# Minibinder substitutions against a Bacilli head-tail adaptor protein

Target, a head-tail adaptor protein from Bacilli (possibly a single domain): MGKRAPVNRKNKPIQFVKVELKKDEYGDRVPTDISIFDCWSEFFSQSLATKTSTIGTIYENTVFFNIDEHHRRRVDPSHKIIFDNERYEILDIDYRPTEHDVRITAKLVK

Starting minibinder: NLFDEDEEEEDLIVYNMLYQTQYMLNRAKQELQEGESSPEAAAEKVKIIIKFLEKNKKKAPERNRASFERLIQKAQDFLRQIQ

The predicted pose of the binder on its target:
């Protein structure tokens, strides 16, 4: 390999939030986003092959966020991701020790 | 002891994050210098970097905050140069 040190592909900032019910001024419990942490991520959408194989499943129209392996214990499927002012729910968290990352499969919340 | 192990993990996370962020700042400078990005695009990237660092500094242990402050200063200095 004639290439220099690895290109850093984790260049998209994302925020992890958890949802808690907090009382408003009327005493009603309202879902509220509580920030957990921010980190750099690699973002990408499904390949054509993956889109085809996921038609009709819960994984249809999902995206991936790859984050550094050191965040492994900080993420949980109940967390939501805020990226580019859009909200994503987490469908799967895959620790990939050989790639030194965690791959998160997420779906845009409309 | 459990105390030392938790701090080591926190420091590793912070170190890795700062290293990656420094690299991104250096790339933004290089891309501008080589004509691969406009001053406006470079400024936008640097503002994202500063915002990211400020948010993480607020949550960082006190022992790590100086390292965040140093990198924020570098990013701010570069932003002033291109605006």
């Amino acid at each position: 390999m004639g290439k220099r040190a690895p290109v850093n592909r984790k260049n998209k900032p994302i925020q992890f939030v958890k949802v808690e019910l907090k009382k408003d001024e009327y005493g009603d419990r309202v879902p509220t986003d509580i920030s957990i942490f921010d980190c750099w991520s690699e973002f990408f959408s499904q390949s054509l092959a993956t889109k085809t194989s996921t038609i009709g499943t819960i994984y249809e129209n999902t995206v991936f966020f790859n984050i550094d392996e050191h965040h492994r214990r900080r993420v949980d499927p109940s967390h939501k991701i805020i990226f580019d002012n859009e909200r994503y729910e987490i469908l799967d968290i895959d620790y990939r020790p050989t790639e030194h990352d965690v791959r998160i499969t997420a779906k845009l919340v409309k | 002891n459990l105390f030392d192990e938790d701090e080591e993990e926190e420091d590793l996370i912070v170190y890795n994050m700062l290293y990656q962020t420094q690299y991104m700042l250096n790339r933004a400078k290089q891309e501008l210098q080589e004509g691969e990005s406009s001053p406006e695009a470079a400024a936008e990237k640097v503002k994202i970097i500063i915002k990211f660092l400020e948010k993480n500094k607020k949550k960082a242990p006190e022992r790590n905050r100086a390292s965040f402050e140093r990198l924020i200063q570098k990013a701010q200095d570069f932003l002033r140069q291109i605006q």

All structures and binding effects described here are predicted, not measured.

## K59Q

Should K59Q be considered a gain-of-binding mutant? No, predicted binding is about neutral. K59, on the binder's second helix, hydrogen-bonds to target S35, while glutamine only brushes the strand from S35 to D38. That bond seems dispensable here, and the parent sequence stays.

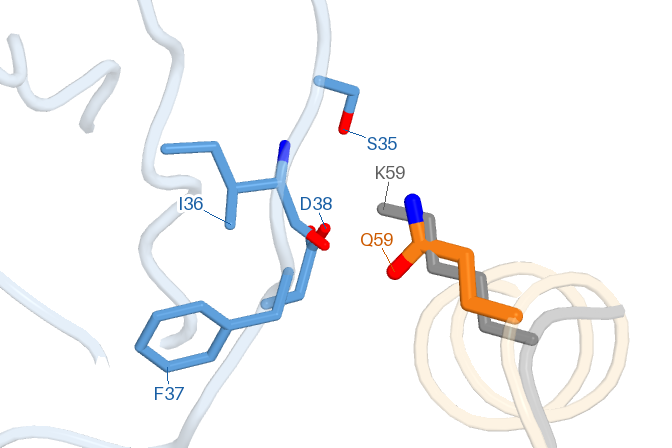
K59Q beside target S35 to D38, with the old side chain gray, the new one orange and target residues blue. Only one of the repeated predictions is pictured each time, with dashes for its possible hydrogen bonds; only those that persist from model to model count as bonds in the text.

## L12A

What does L12A do to target engagement? Probably little or nothing. L12, on the binder's first helix, rests against target H70, and alanine loses that contact, so it appears to contribute little. The parent sequence keeps leucine.

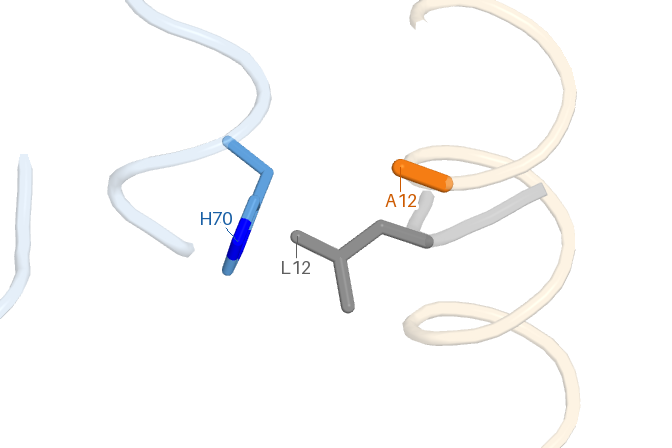
L12A beside target H70.

## N26D

Is the N26D mutant at least as good as the parent sequence? Yes, it is predicted to surpass it. Neither side chain at this first-helix position touches the target consistently, so contacts do not explain the gain. D26 joins the parent sequence.

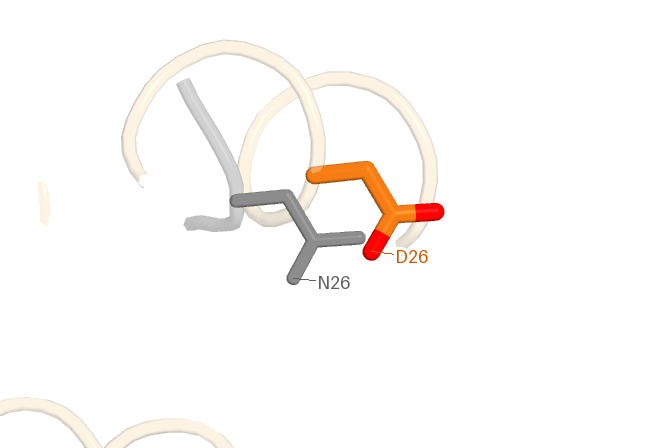
N26D, with no target residue near enough to draw.

## Q30F and F52D

Is binding gained or reduced with Q30F and F52D? It is predicted to be greatly reduced. In the parent sequence, Q30 hydrogen-bonds to the backbone of target A5, and second-helix F52 lies against target D38, C39 and W40. The mutant cannot be placed reliably and is dropped. Trading an aromatic ring for a negative charge near D38 is a plausible cause, though Q30F may contribute.

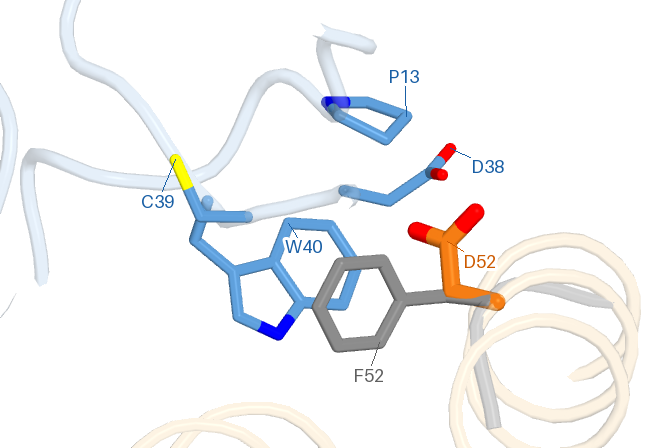
F52D, overlaid on the parent's pose, with target P13, D38, C39 and W40.

## K55F

How does K55F alter the interaction? The modelled interaction is greatly diminished. K55, on the binder's second helix, forms a salt bridge with target D38, which phenylalanine cannot do. No dependable binding arrangement emerges, suggesting that the charge pair matters. Lysine stays.

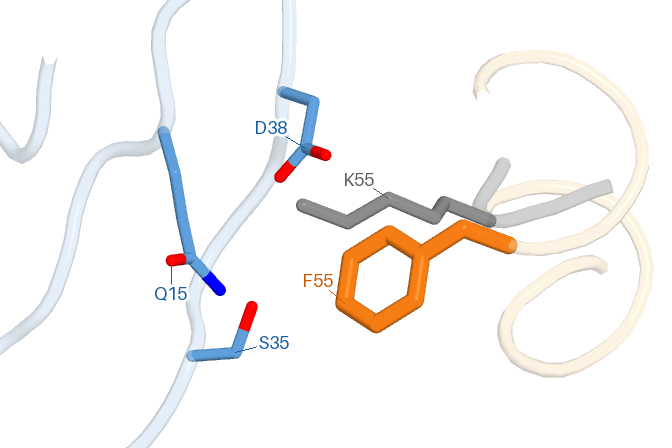
K55F with target Q15, S35 and D38.

## I48E and K59H

Do I48E and K59H make a gain-of-binding mutant? No, it is predicted to lose binding. Second-helix I48 touches target P13 and W40, whereas glutamate retains only P13. K59, which here both bonds to target S35 and pairs with D38, becomes a histidine that merely grazes S35 and I36. Either loss could outweigh the new contacts, including binder Y23 with target V7. Both substitutions are discarded.

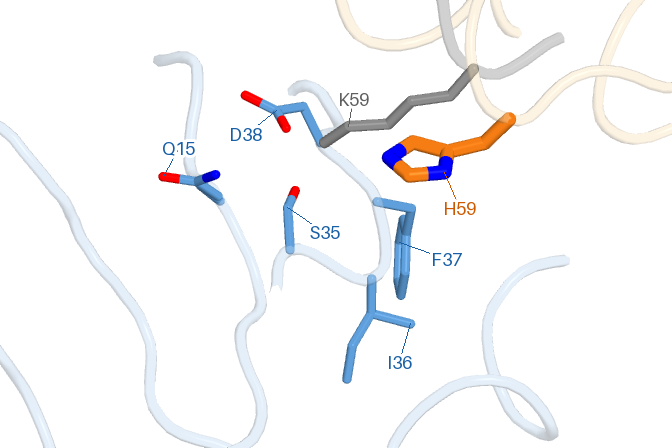
K59H with target Q15 and S35 to D38.

## E9Y and I48N

What is the consequence of E9Y and I48N for engagement? It is probably weaker. First-helix E9 only skims target R73 in this parent sequence, while I48 sits against target P13 and W40. The mutant's placement is uncertain, and it is set aside. Polar asparagine may suit those rings poorly, but its effect cannot be separated from that of E9Y.

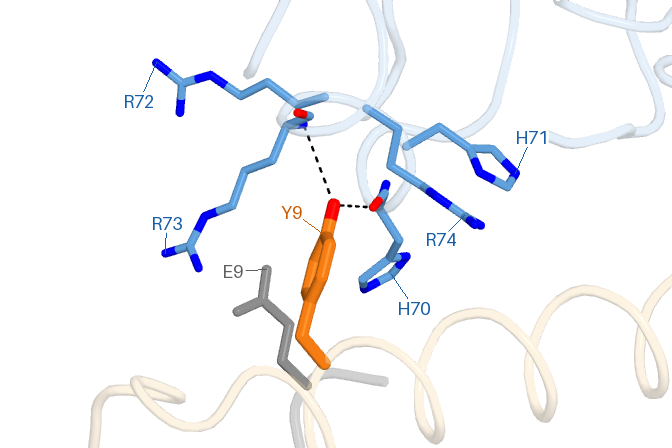
E9Y with target H70 to R74.

## N16V and I49M

Does the mutant with N16V and I49M at least match the parent sequence? Yes, and its predicted binding is far stronger. First-helix N16 touches and hydrogen-bonds to target H70; valine gives up the bond but fits against both D68 and H70. Second-helix M49 keeps isoleucine's contact with target W40, and binder M17 now reaches target H71. Better nonpolar packing is a plausible explanation, though neither substitution is tested alone. Both enter the parent sequence.

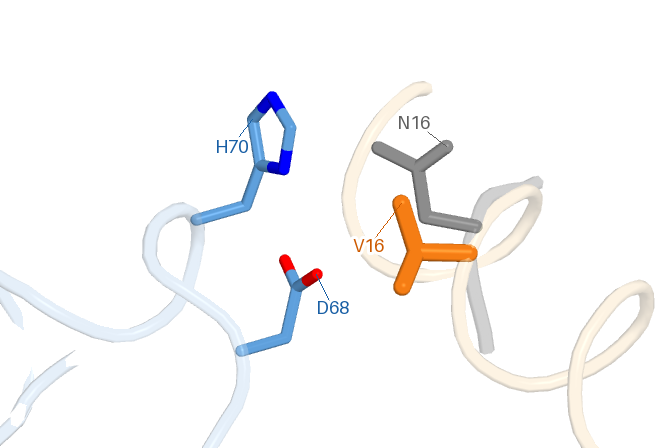
N16V with target D68 and H70.

## Q20Y

Is binding gained or reduced with Q20Y? It is sharply reduced in the prediction. First-helix Q20 leans on target W40. Tyrosine keeps that contact, reaches target K10 and D68, and hydrogen-bonds to D68, but binder M17 loses target H71. The bulky ring may shift the helix at a cost the new bond cannot repay. Glutamine stays.

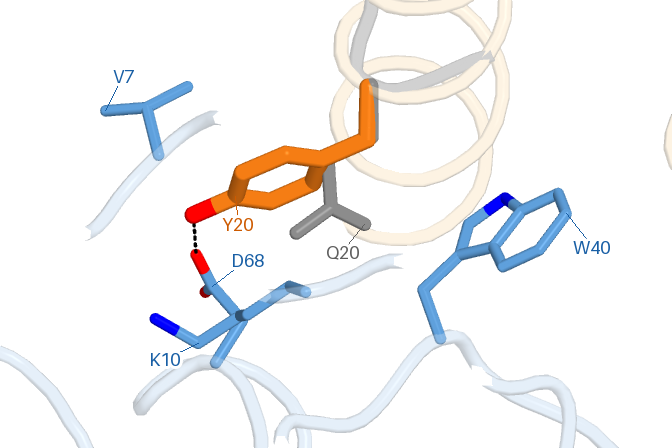
Q20Y with target V7, K10, W40 and D68.

## L12E and Q30R

How do L12E and Q30R alter the interaction? The computed interaction is enhanced. Glutamate touches target H70 as leucine does, and neither Q30 nor R30 holds a lasting target contact here. Elsewhere, binder Y19 gains packing and a backbone hydrogen bond with target P6, and binder Q20 meets target N8, while binder E9 loses a salt bridge to target R73. The benefit may come indirectly, from how the first helix meets this target loop. Both substitutions are carried forward.

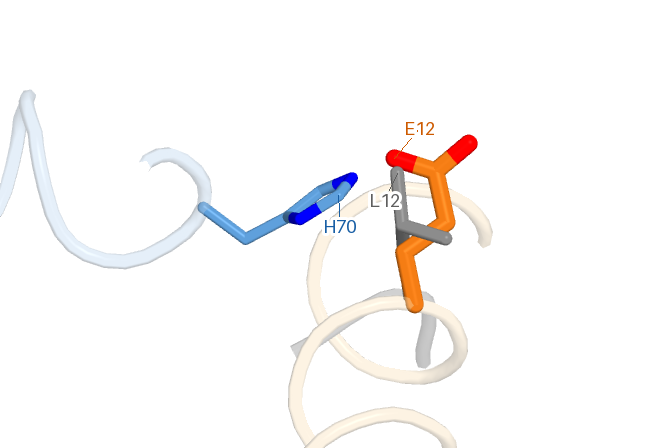
L12E beside target H70.

## F52I

Should F52I be considered a gain-of-binding mutant? No, it is expected to lose much of its binding. Isoleucine still touches target D38, C39 and W40, and binder N56 and K59 gain bonds to the target backbone. However, binder Y19 and Q20 lose target P6 and N8, respectively. The flat ring may seat the binder in a way that a branched side chain cannot. F52 is retained.

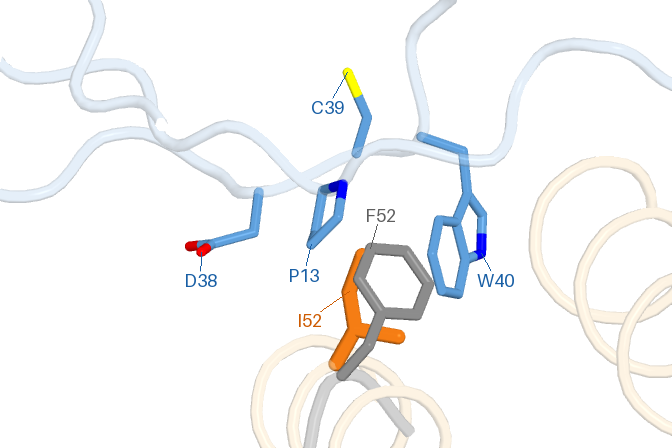
F52I with target P13, D38, C39 and W40.

## Y23F and I48V

What do Y23F and I48V do to engagement? They probably weaken it. First-helix Y23 lies along target V7 and N8, but phenylalanine keeps only N8. Valine still meets target P13 and W40, as I48 does. Losing either the hydroxyl or a carbon may loosen the fit, and neither substitution is kept.

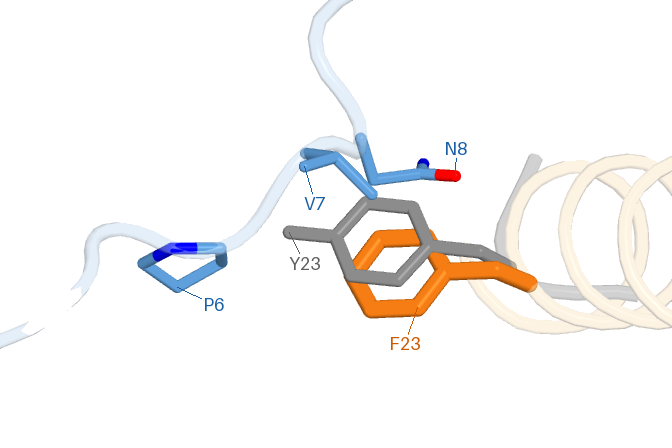
Y23F with target P6, V7 and N8.

## I13Y and Q20K

Is the mutant with I13Y and Q20K at least as good as the parent sequence? No, it is predicted to fall far short. First-helix I13 nestles against target H70 and R74, and Q20 against target N8 and W40. The mutant yields no trustworthy complex and is dropped. Crowding by tyrosine, or lysine's charge near target K10, could be responsible.

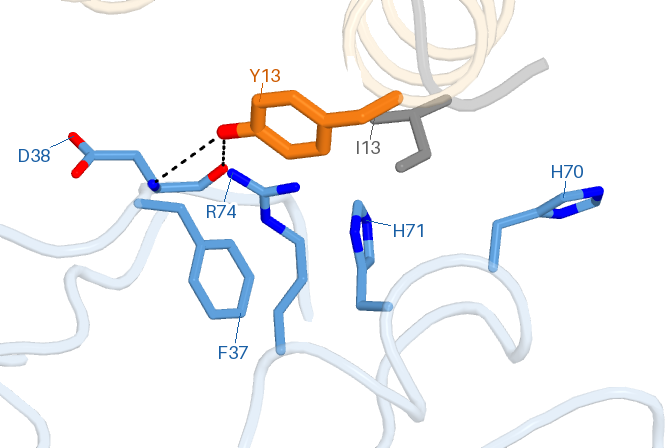
I13Y with target F37, D38, H70, H71 and R74.

## V16A and Y23F

Is binding gained or reduced with V16A and Y23F? Predicted binding is greatly reduced. Alanine keeps target H70 but loses D68, and F23 keeps target V7 but loses N8. Binder Y19 and Q20 also release target P6 and N8, although Q20 gains a bond to the target K10 backbone. The drop exceeds that of the previous Y23F pairing, hinting that valine's bulk matters at position 16. The parent sequence stands.

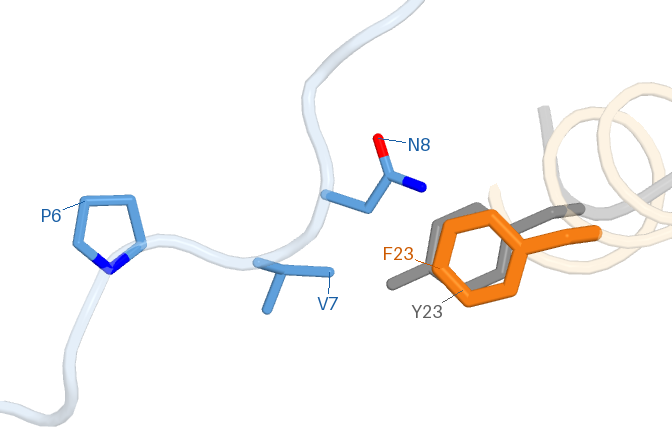
Y23F, here paired with V16A, beside target P6, V7 and N8.

## Y23S and K59Q

How do Y23S and K59Q alter the interaction? The modelled interaction is diminished. Serine loses target V7 and scarcely reaches N8, while binder Y19 and Q20 also let go of this loop. Glutamine forfeits K59's bonds to target S35 and D38. The earlier neutrality of K59Q points toward the missing ring, but K59 lacks the salt bridge in that earlier parent sequence. Neither substitution is adopted.

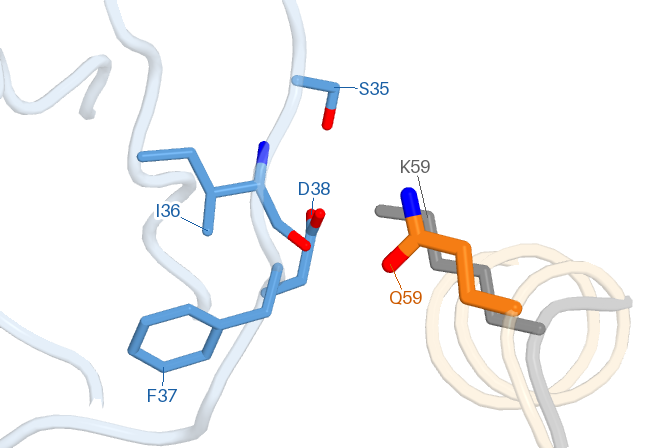
K59Q with target S35, I36 and F37, and the neighboring D38.

## K55F

Is K55F a gain-of-binding mutant in the present parent sequence? No, a large loss is predicted. K55 both lies against target D38 and pairs with its charge, and with phenylalanine the binder again has no reliable placement. The repeat strengthens the case for lysine, which stays.

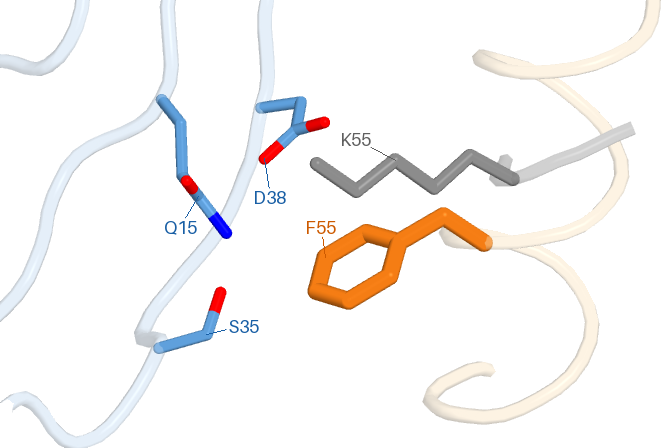
K55F with target Q15, S35 and D38.

## M24W

What is the consequence of M24W for engagement? It is probably much weaker. First-helix M24 fits against target N11 and W40. Tryptophan additionally reaches target N8, R9 and K10 and bonds to the K10 backbone. Despite this and other added contacts, binder Y19, Y23 and I48 lose their packing on target P6, V7 and W40, respectively. The large ring may wedge the surfaces apart, and methionine is kept.

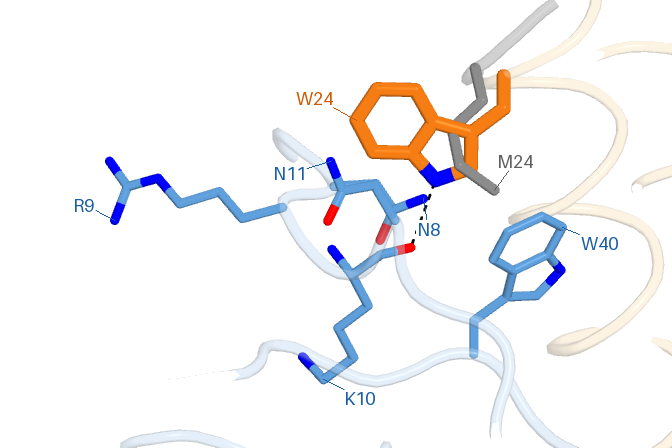
M24W with target N8 to N11 and W40.

## The resulting design

The best design carries L12E, N16V, N26D, Q30R and I49M. It is predicted to bind far better than the starting sequence, with a confidently modelled interface.

Final sequence: NLFDEDEEEEDEIVYVMLYQTQYMLDRAKRELQEGESSPEAAAEKVKIMIKFLEKNKKKAPERNRASFERLIQKAQDFLRQIQ

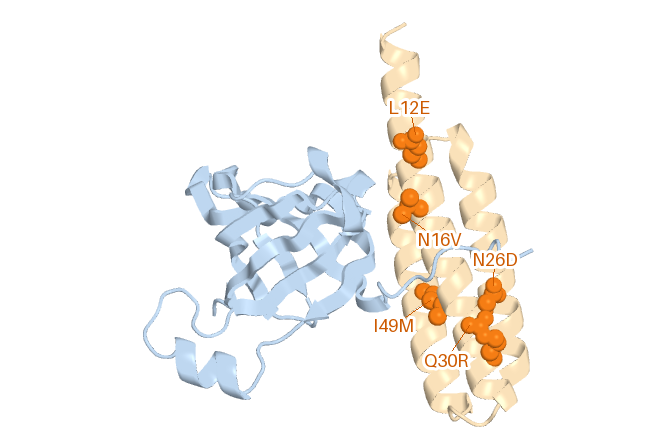
The final complex, with the target pale blue, the binder pale orange and side chains that differ from the start as orange spheres.

## What this target wants

The predictions favor a close, largely nonpolar fit around target W40, supplied by binder M24, I48, M49 and F52, alongside Q20 and a hydrogen bond from T21. Single substitutions favor phenylalanine over isoleucine at 52, glutamine over tyrosine at 20, and methionine over tryptophan at 24. Isoleucine seems preferable at 48, though its replacements are tested only in pairs.

At target D38, the predictions favor a positive partner at binder position 55, with weaker evidence for K59. The target patch of D68, H70, H71 and R74 appears to suit medium-sized nonpolar side chains, as at binder I13, V16 and M17, while position 12 is more forgiving. Binder Y19 and Y23 lie along the target loop from A5 to N8, and loosening this contact repeatedly accompanies weaker predicted binding. D26 and the E12/R30 pair are also favored, although D26 and R30 have no steady hold on the target.

The predictions argue against removing the charge at binder position 55, placing polar groups at 48 or 52, shrinking 16 or 23, and forcing large rings into 20 or 24, where added contacts come at the expense of existing ones.